A nanobody against a DUF2726 domain-containing protein

The starting design is a nanobody of 113 residues, modelled against one face of a DUF2726 domain-containing protein from Enterobacteriaceae. All structures and changes in binding described here come from computer prediction, not from laboratory measurement. Residues are numbered sequentially along each chain, not by an antibody scheme.

Target sequence: MDTKLRQLMSDEELEFFSHLTRLCPEGMIPLARIKLTEFVFPLAEYGTDLFYHDFKELNKLTVPFLIYSFKKKKPVCVIYYLKDNKVGFNDSLESWLENCQISLFKIESPKDLYLNEDFLSVLEGE

Starting nanobody: EVQLVESGGGVVQPGGSLRLSCVASRITFRIKFMAWYRQTPGNQRDWLATIAFNGGAGYADSVKGRFTVSRDNAKNTVYLQMNSLRPEDTALYYCRDIRHGYWGQGTLVTVSS

In silico complex, binder last:
């Protein structure tokens, strides 16, 4: 099988990601293109029909960016960059993330990261 | 309670440079994110730049390339280096502790020919 390299992120996505990297404090790291089911599961009991039904819905989504906390061993927020993230967005996503104590931010411009006090507060921790 | 004090303002001709300082005192915590704003009479305060504890920084389009924010964490001090100053940069300049919402008193910069 012959293969070729595919660019993982567009140039605009790379620029946005670099801003996340510059803002992250020690103990946190930005990650990109993470399948939602890597860190969010249905509340239903594993092995039941309800679990697999609900899992199927969650498994449709890949989040474009998140900030992971090594201390908390989980994502603390998910970030959508509105210019480049129109596929895979689900209206229920905010509530699913809230159930896991994960914030959702929708950012229109990289400069908004630097003046968004709620986002910066998540990065400071408690 | 935290006190933020700006200094370094003054009168300068167009094309000139100034360096502003913001010293934080009475601190019981580390301030991870500090920002610079400016204000003209009758207007809201405009965001200029934010700096993270590790030195990562972002800028408003109006000042990008002319202004540089930096910090000295040992002195709890943040700086704003302003180059290529223009008359429209005339304003009262403030620093802000983003998380906790504290403001300094401001330092006046006047750019006049």
């Amino acid at each position: 099988m012959d293969t070729k390299l595919r660019q993982l992120m567009s140039d605009e996505e790379l620029e946005f990601f670099s801003h996340l990297t510059r803002l992250c404090p020690e103990g946190m790291i930005p990650l990109a293109r993470i399948k939602l089911t890597e860190f969010v599961f249905p509340l239903a009991e594993y092995g039941t029909d309800l679990f697999y039904h609900d899992f199927k819905e969650l498994n449709k989504l890949t989040v474009p960016f998140l900030i992971y906390s090594f201390k908390k061993k989980k994502p603390v927020c998910v970030i959508y960059y509105l210019k480049d993230n129109k596929v895979g967005f689900n209206d229920s996503l905010e509530s699913w993330l809230e159930n896991c104590q994960i914030s959702l931010f929708k950012i229109e411009s990289p400069k908004d990261l630097y003046l968004n006090e709620d986002f910066l507060s998540v990065l400071e921790g408690e | 309670e935290v006190q933020l004090v700006e200094s370094g303002g003054g009168v300068v001709q167009p094309g000139g440079s100034l360096r502003l300082s913001c010293v934080a005192s009475r601190i019981t915590f580390r301030i991870k994110f500090m920002a610079w704003y400016r204000q003209t009479p009758g207007n809201q305060r405009d965001w200029l730049a934010t700096i993270a504890f590790n030195g990562g920084a972002g800028y408003a389009d109006s000042v990008k390339g002319r202004f540089t924010v930096s910090r000295d964490n040992a002195k709890n001090t943040v700086y704003l280096q302003m180059n290529s100053l223009r008359p429209e940069d005339t304003a009262l300049y403030y620093c802000r502790d983003i998380r906790h919402g504290y403001w300094g008193q401001g330092t006046l910069v006047t750019v006049s020919s």

In CDR1, the binder's Phe33 lies against the target's Leu23, Leu120, Leu123 and Glu124, with Lys32 also on Glu124. Framework Trp47 rests on the target's Lys111, Tyr114 and Leu115, and Thr50 of CDR2 meets Tyr114. From CDR3, Arg96 and Ile98 reach the target's Glu117, while Arg99 pairs with Glu124 and Glu126. Each mutant is made from, and compared with, the best design so far, called the template. Mutated residues always belong to the binder, and their contact partners to the target.

The first mutant is Thr50Pro. The threonine packs on Tyr114 and hydrogen-bonds to its backbone. The mutant ranks far worse, and the model cannot place it with confidence. Proline has no hydroxyl to offer and may also distort the strand, either of which could loosen this contact.

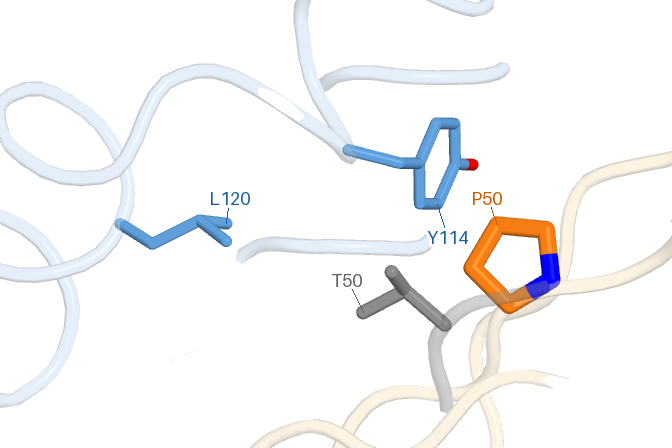
Thr50Pro near Tyr114 and Leu120, with the old side chain in gray, the new one in orange and target residues in blue. Each close-up shows one of several predicted models, with close polar atoms joined by dashes; the text goes by what most predictions agree on, which may be fewer bonds.

Lys32Arg/Thr50Ile/Gly58Asn alters both residues beside Tyr114, of which Gly58 only grazes it, along with the lysine whose backbone hydrogen-bonds to Glu124. Predicted binding is greatly reduced, and no reliable pose emerges. Isoleucine keeps threonine's branched shape without its hydroxyl, a plausible cost, though the other mutations may contribute.

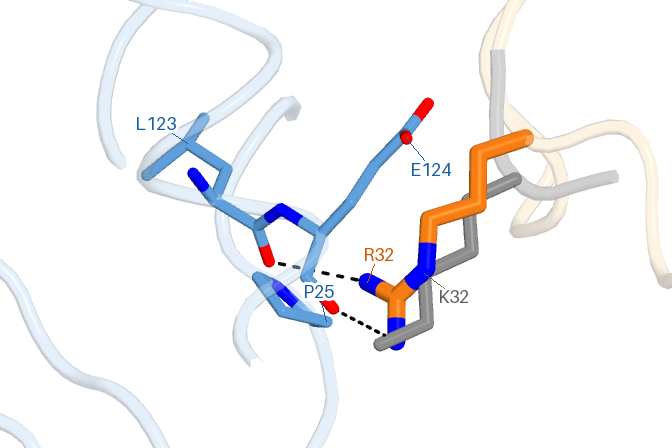
Lys32Arg beside the target's Pro25, Leu123 and Glu124.

Thr50Trp/Ala57Tyr/Arg99Glu replaces the threonine, an alanine at the fringe of Arg22 and Tyr114, and the arginine paired with Glu124 and Glu126. It is computed to be very unfavorable, with no dependable placement. Two large rings may crowd Tyr114, and the new glutamate would face like charges.

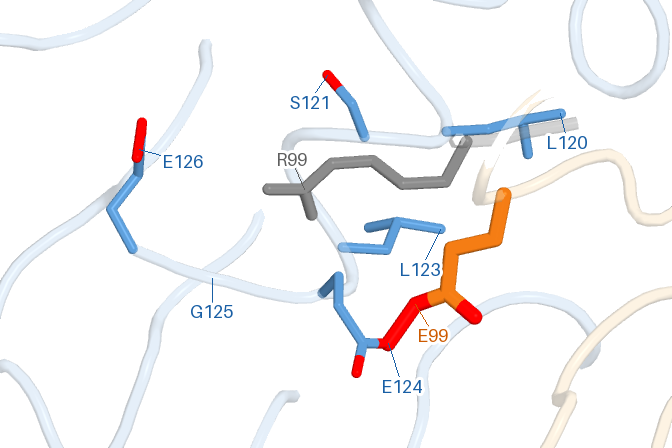
Arg99Glu with the target's Leu120, Glu124 and Glu126.

Phe33Lys/Arg99His exchanges the ring among the target's leucines and the same salt-bridging arginine. This mutant is far inferior by the score, and its pose is uncertain. Burying a charge among leucines is usually costly, which makes Lys33 a reasonable suspect.

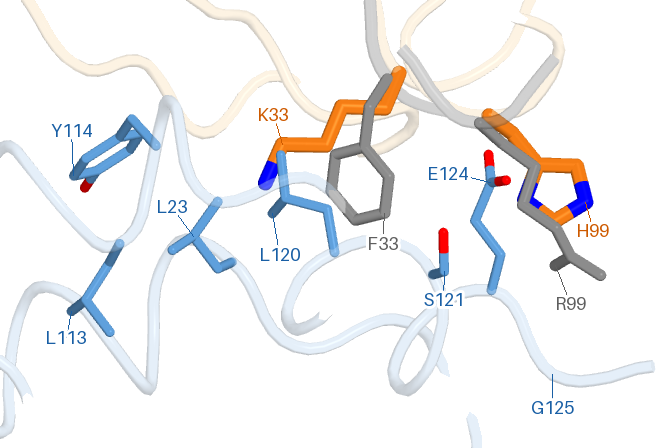
Phe33Lys/Arg99His laid onto the template's pose, near the target's Leu23, Leu120 and Glu124.

In Gly58Pro/Arg99Lys, the glycine at the edge of Tyr114 changes together with the arginine on Glu124 and Glu126. The pair ranks much worse and gives no trustworthy pose. Lysine preserves the charge, so proline's constraint on the backbone may be the trouble, but the effects cannot be separated.

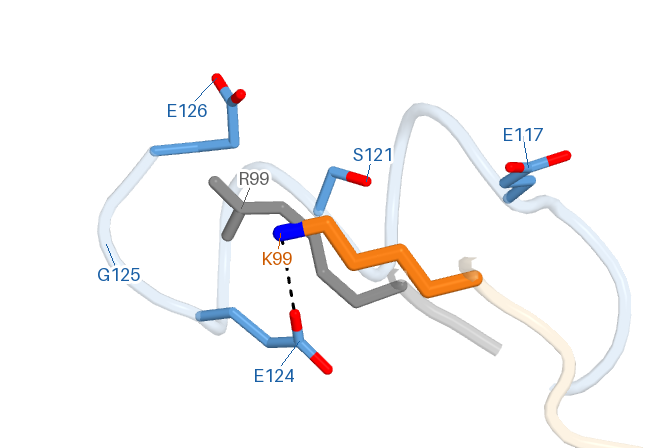
Arg99Lys near the target's Ser121, Glu124 and Glu126.

Ile31Arg changes a CDR1 residue that only brushes Glu124. Predicted binding is improved, and this mutant becomes the template. Arg31 packs on Pro25 and hydrogen-bonds to the backbone of Glu26, while Lys32 gives up its packing and backbone hydrogen bond with Glu124. A long polar side chain probably suits this acidic rim better than a hydrophobic one.

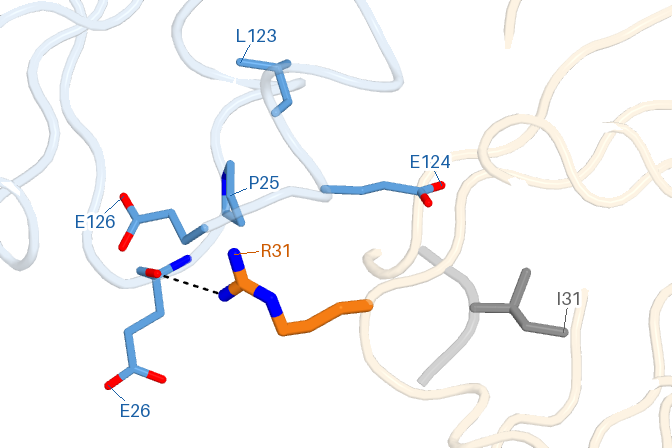
Ile31Arg near the target's Pro25, Glu26 and Glu124, with the old binder laid onto the new pose.

Arg31Asp/Ala52Glu/Tyr59Ile removes that arginine from Pro25 and Glu26 and changes residues lightly touching Leu23 and Lys111, respectively. The combination is computed to be strongly unfavorable. The binder adopts a different pose, in which Asp31 and Ile59 have no steady partner and Glu52 just reaches Arg22. Added negative charge is probably a poor match for a site rich in glutamate.

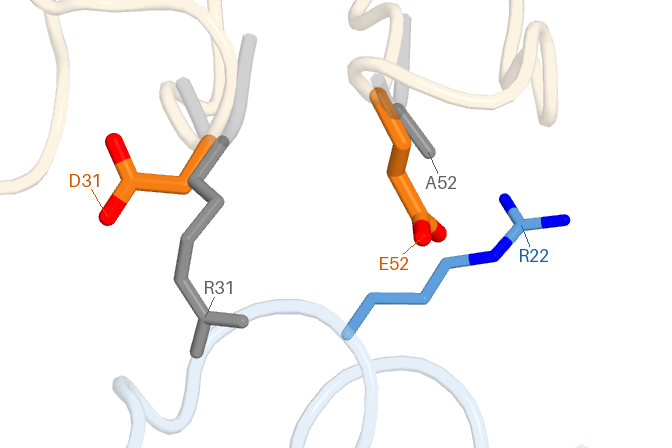
Arg31Asp/Ala52Glu with the target's Arg22, the old binder laid onto the new pose.

Phe53Thr/Gly58Phe/Arg99Phe acts on a ring lying on Cys24 and Pro25, the glycine near Tyr114, and the arginine that now packs on Glu124 and Gly125 and hydrogen-bonds to the Glu124 backbone. Predicted binding falls sharply, leaving no convincing pose. Lost packing at 53 and added bulk at 58 are both possible causes.

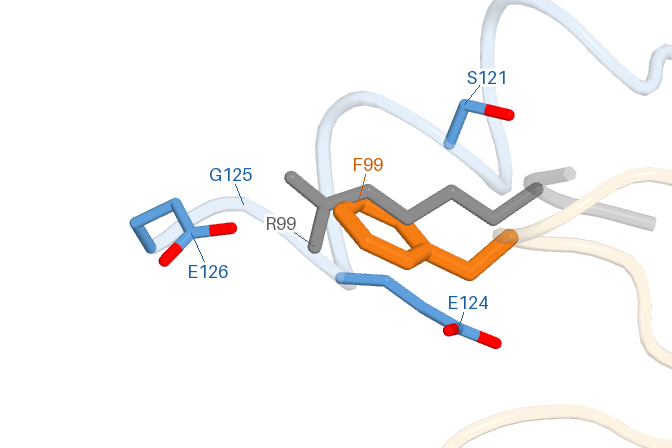
Arg99Phe beside the target's Ser121, Glu124, Gly125 and Glu126.

Arg31Pro/Phe33Trp changes the CDR1 residues that meet Pro25 and Glu26 and the leucine cluster. It ranks far worse, with its placement unresolved. Proline could bend the loop, and tryptophan could overfill the space between the leucines.

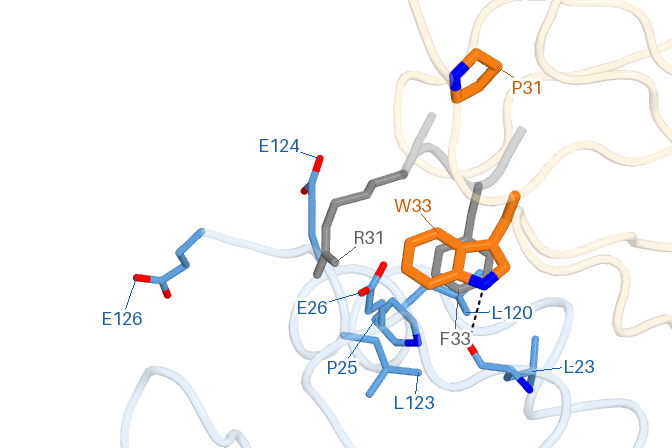
Arg31Pro/Phe33Trp near the target's Leu23, Pro25, Glu26 and Leu120.

Phe33Trp alone isolates the ring that packs on Leu23, Leu120, Leu123 and Glu124. It is much inferior by the score and also lacks a reliable pose. This mutation is therefore enough to do the damage, probably because the fused rings do not fit where a single ring does.

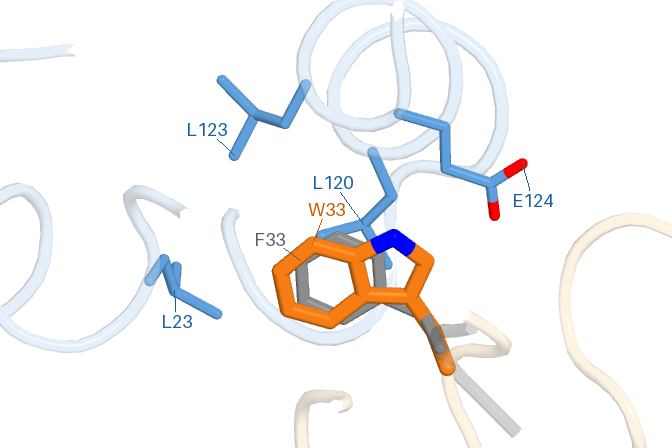
Phe33Trp among the target's Leu23, Leu120, Leu123 and Glu124.

Phe33Trp/Ala52Thr/Gly58Tyr adds mutations at two small residues on the margins of Leu23 and Tyr114. Predicted binding is again greatly reduced, and the model settles on no pose. Since tryptophan alone does as much, we learn only that its companions do not rescue it.

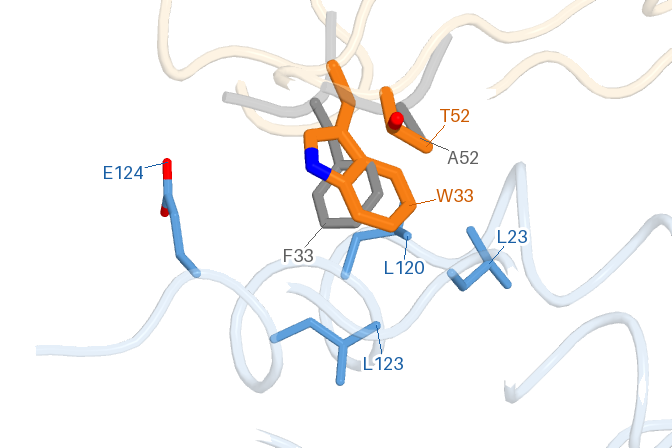
Phe33Trp/Ala52Thr with the target's Leu23, Leu120 and Leu123.

Lys32Leu/Arg99Ala/His100Arg replaces a lysine now salt-bridged to Glu124, the arginine on Glu124 and Gly125, and a histidine with no steady contact. It ranks better, and all three mutations enter the template. Ala99 packs on Leu120, Ser121 and Glu124, Arg100 forms a salt bridge with Glu124, and Leu32 just touches that glutamate. Ile98 shifts from Glu117 to Leu115. A small residue at 99 may let CDR3 lie closer to the helix while its neighbor supplies the charge, although no mutation can be credited individually.

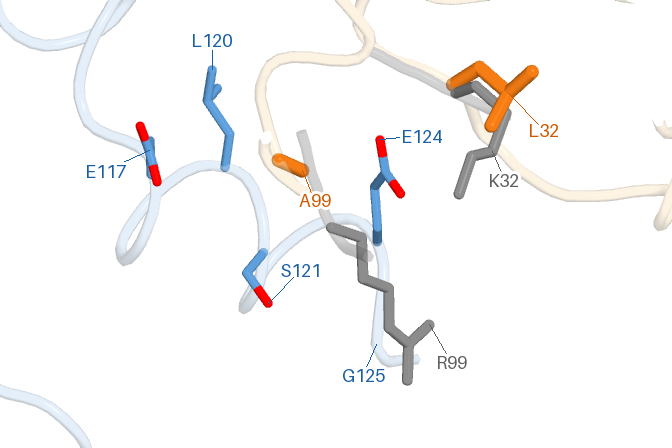
Lys32Leu/Arg99Ala near the target's Leu120, Ser121 and Glu124.

Arg96Asn/Ile98Gly takes away a salt bridge to Glu117 and a side chain resting on Leu115 and Leu120. The mutant is computed to be unfavorable. Asn96 makes no lasting contact, and Gly98 only skims Glu117 and Leu120. Uncovering the leucines is a likely cost, though the salt bridge disappears at the same time.

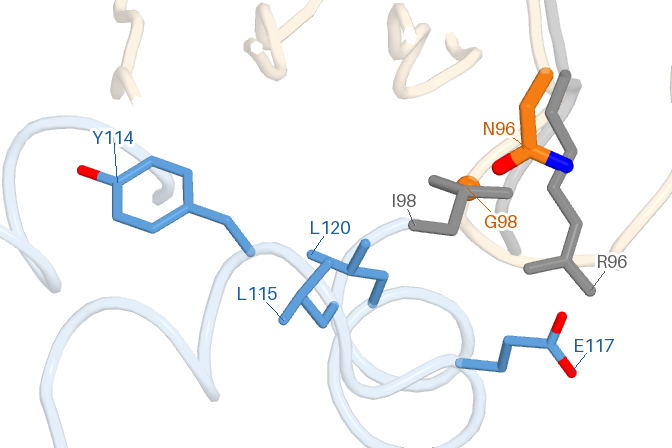
Arg96Asn/Ile98Gly facing the target's Leu115, Glu117 and Leu120.

Arg31Tyr/Ala52Ile/Arg96Asn changes an arginine that by now only grazes Glu124, the alanine close to Arg22 and Leu23, and the partner of Glu117. It ranks far worse and cannot be placed reliably. Isoleucine may be too bulky at 52, but that mutation is not isolated.

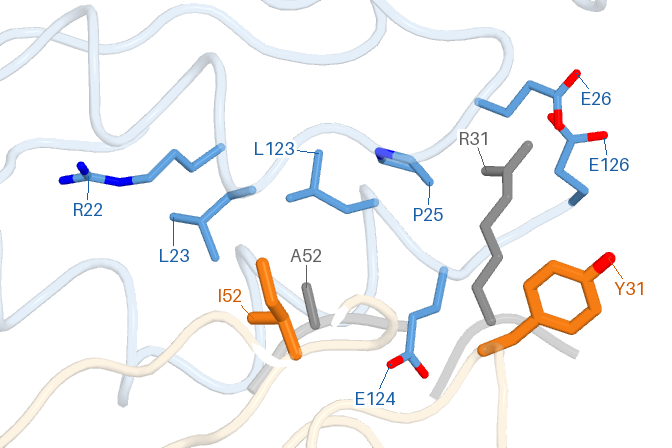
Arg31Tyr/Ala52Ile near the target's Arg22, Leu23, Pro25 and Glu124.

Leu32Val/Thr50Ile/Ala52Arg involves light contacts with Glu124, Arg22 and Leu23, as well as the threonine hydrogen-bonded to the Tyr114 backbone. The result is far inferior by the score, with no credible pose. The hydroxyl at 50 is missing again, and Arg52 would bring bulk and like charge toward Arg22.

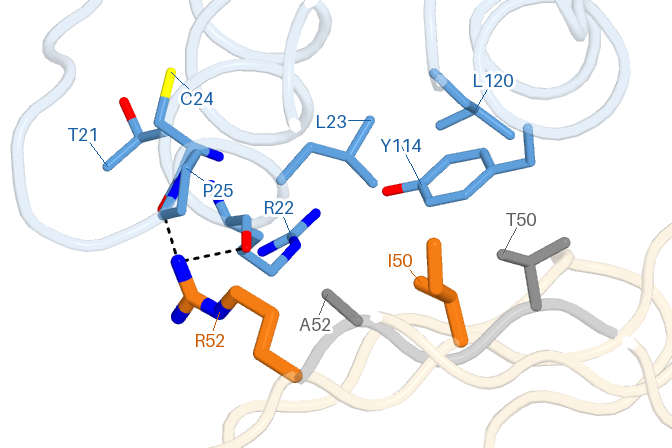
Thr50Ile/Ala52Arg near the target's Arg22, Leu23 and Tyr114.

Arg31Ser shortens the side chain at the edge of Glu124. Predicted binding is essentially unchanged, and the template keeps arginine. Serine makes the same faint contact, suggesting that in this template a small polar residue serves about as well.

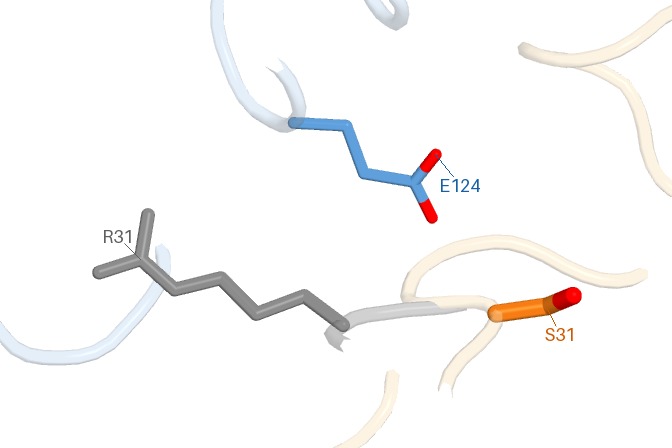
Arg31Ser beside the target's Glu124, with the old binder laid onto the new pose.

Gly56Ala/Arg96Gly changes a CDR2 glycine that scarcely reaches Arg22 and the arginine paired with Glu117. The pair is computed to be favorable and becomes the template. Ala56 packs on Arg22, the binder's Asn54 gains a hydrogen bond to that residue's backbone, and Ile98 regains Glu117, while Gly96 has no steady contact. A closer fit at Arg22 may explain the gain, though neither mutation is tested alone. The salt bridge appears dispensable, which points toward Ile98Gly as the cost in Arg96Asn/Ile98Gly.

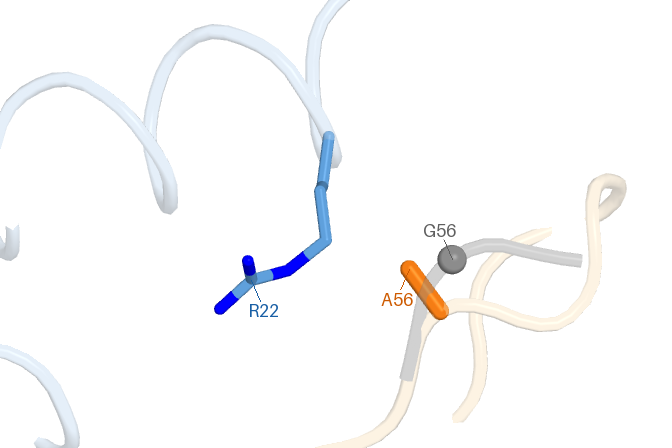
Gly56Ala next to the target's Arg22.

Arg31Ile/Ala99Arg restores two starting residues, replacing the arginine near Glu124 and the alanine on Leu120 and Glu124. Predicted binding is greatly reduced. Ile31 finds no steady partner, and Arg99 salt-bridges Glu124 and packs on Ser121 and Glu126 but does not reach Leu120. The binder's Asp61 gains packing on Lys111, while Ile98 leaves Leu115. The new salt bridge seems not to compensate for the lost hydrophobic contacts, though Ile31 may share the blame.

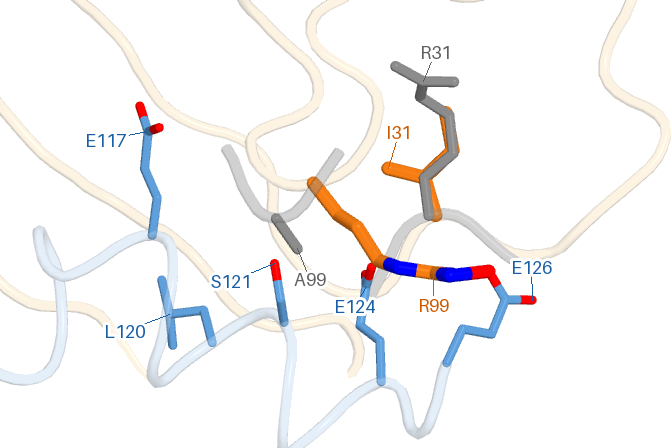
Arg31Ile/Ala99Arg with the target's Leu120, Ser121, Glu124 and Glu126.

Phe33Tyr adds a hydroxyl to the ring on Leu23, Leu120 and Leu123. It ranks about the same, so phenylalanine stays. Tyr33 keeps the leucine contacts, packs on Glu124 and hydrogen-bonds to the Leu23 backbone. The new bond may merely repay the cost of burying a polar group.

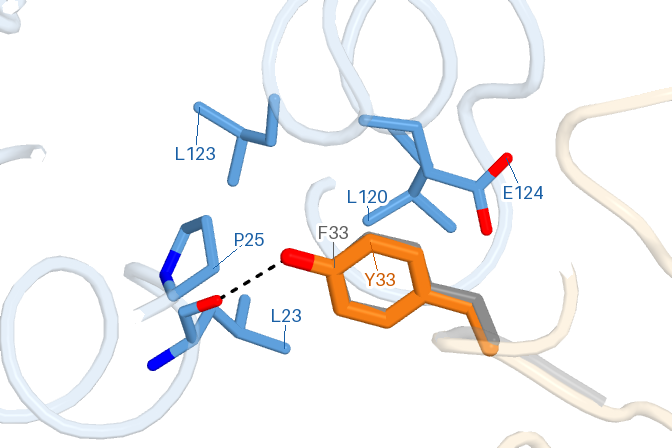
Phe33Tyr among the target's Leu23, Leu120, Leu123 and Glu124.

The best design overall carries Ile31Arg/Lys32Leu/Gly56Ala/Arg96Gly/Arg99Ala/His100Arg. It ranks far better than the start, and its interface is predicted with confidence.

Final nanobody: EVQLVESGGGVVQPGGSLRLSCVASRITFRRLFMAWYRQTPGNQRDWLATIAFNGAAGYADSVKGRFTVSRDNAKNTVYLQMNSLRPEDTALYYCGDIARGYWGQGTLVTVSS

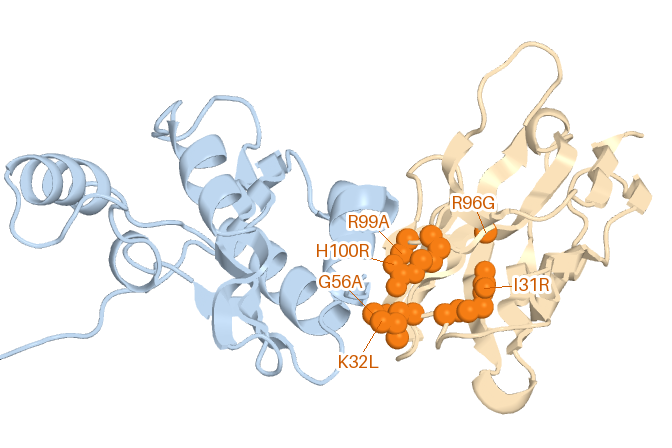
The final complex, with the target pale blue, the binder pale orange and side chains that differ from the start as orange spheres.

The predictions favor a binder that covers the target's leucines with closely fitting side chains. Position 33 needs a single aromatic ring, phenylalanine or tyrosine, against Leu23, Leu120 and Leu123. Hydrophobic Ile98 covers Leu115 and Leu120, with small Ala99 beside it. Thr50 is best kept for its hydrogen bond to the Tyr114 backbone, alongside Trp47 on Tyr114 and Leu115, although Trp47 is never varied.

Around this core, the favored design puts Asn54 and Ala56 at the target's Arg22, Asp61 in a salt bridge with Lys111, Leu32 on Pro25 and Glu124, and Arg100 against Glu124 and Glu126. Position 31 accepts arginine or serine, and position 96 need not be charged. The binder's Asp97 remains close to the like charge of Glu124, an untested feature.

The clearest things to avoid are tryptophan at 33 and proline at 50. The predictions also discourage lysine at 33, glycine at 98, acidic residues facing the glutamates and larger residues at 52 or 58, though these appear only in combined mutants. On this surface, they appear to reward snug hydrophobic packing more consistently than added salt bridges.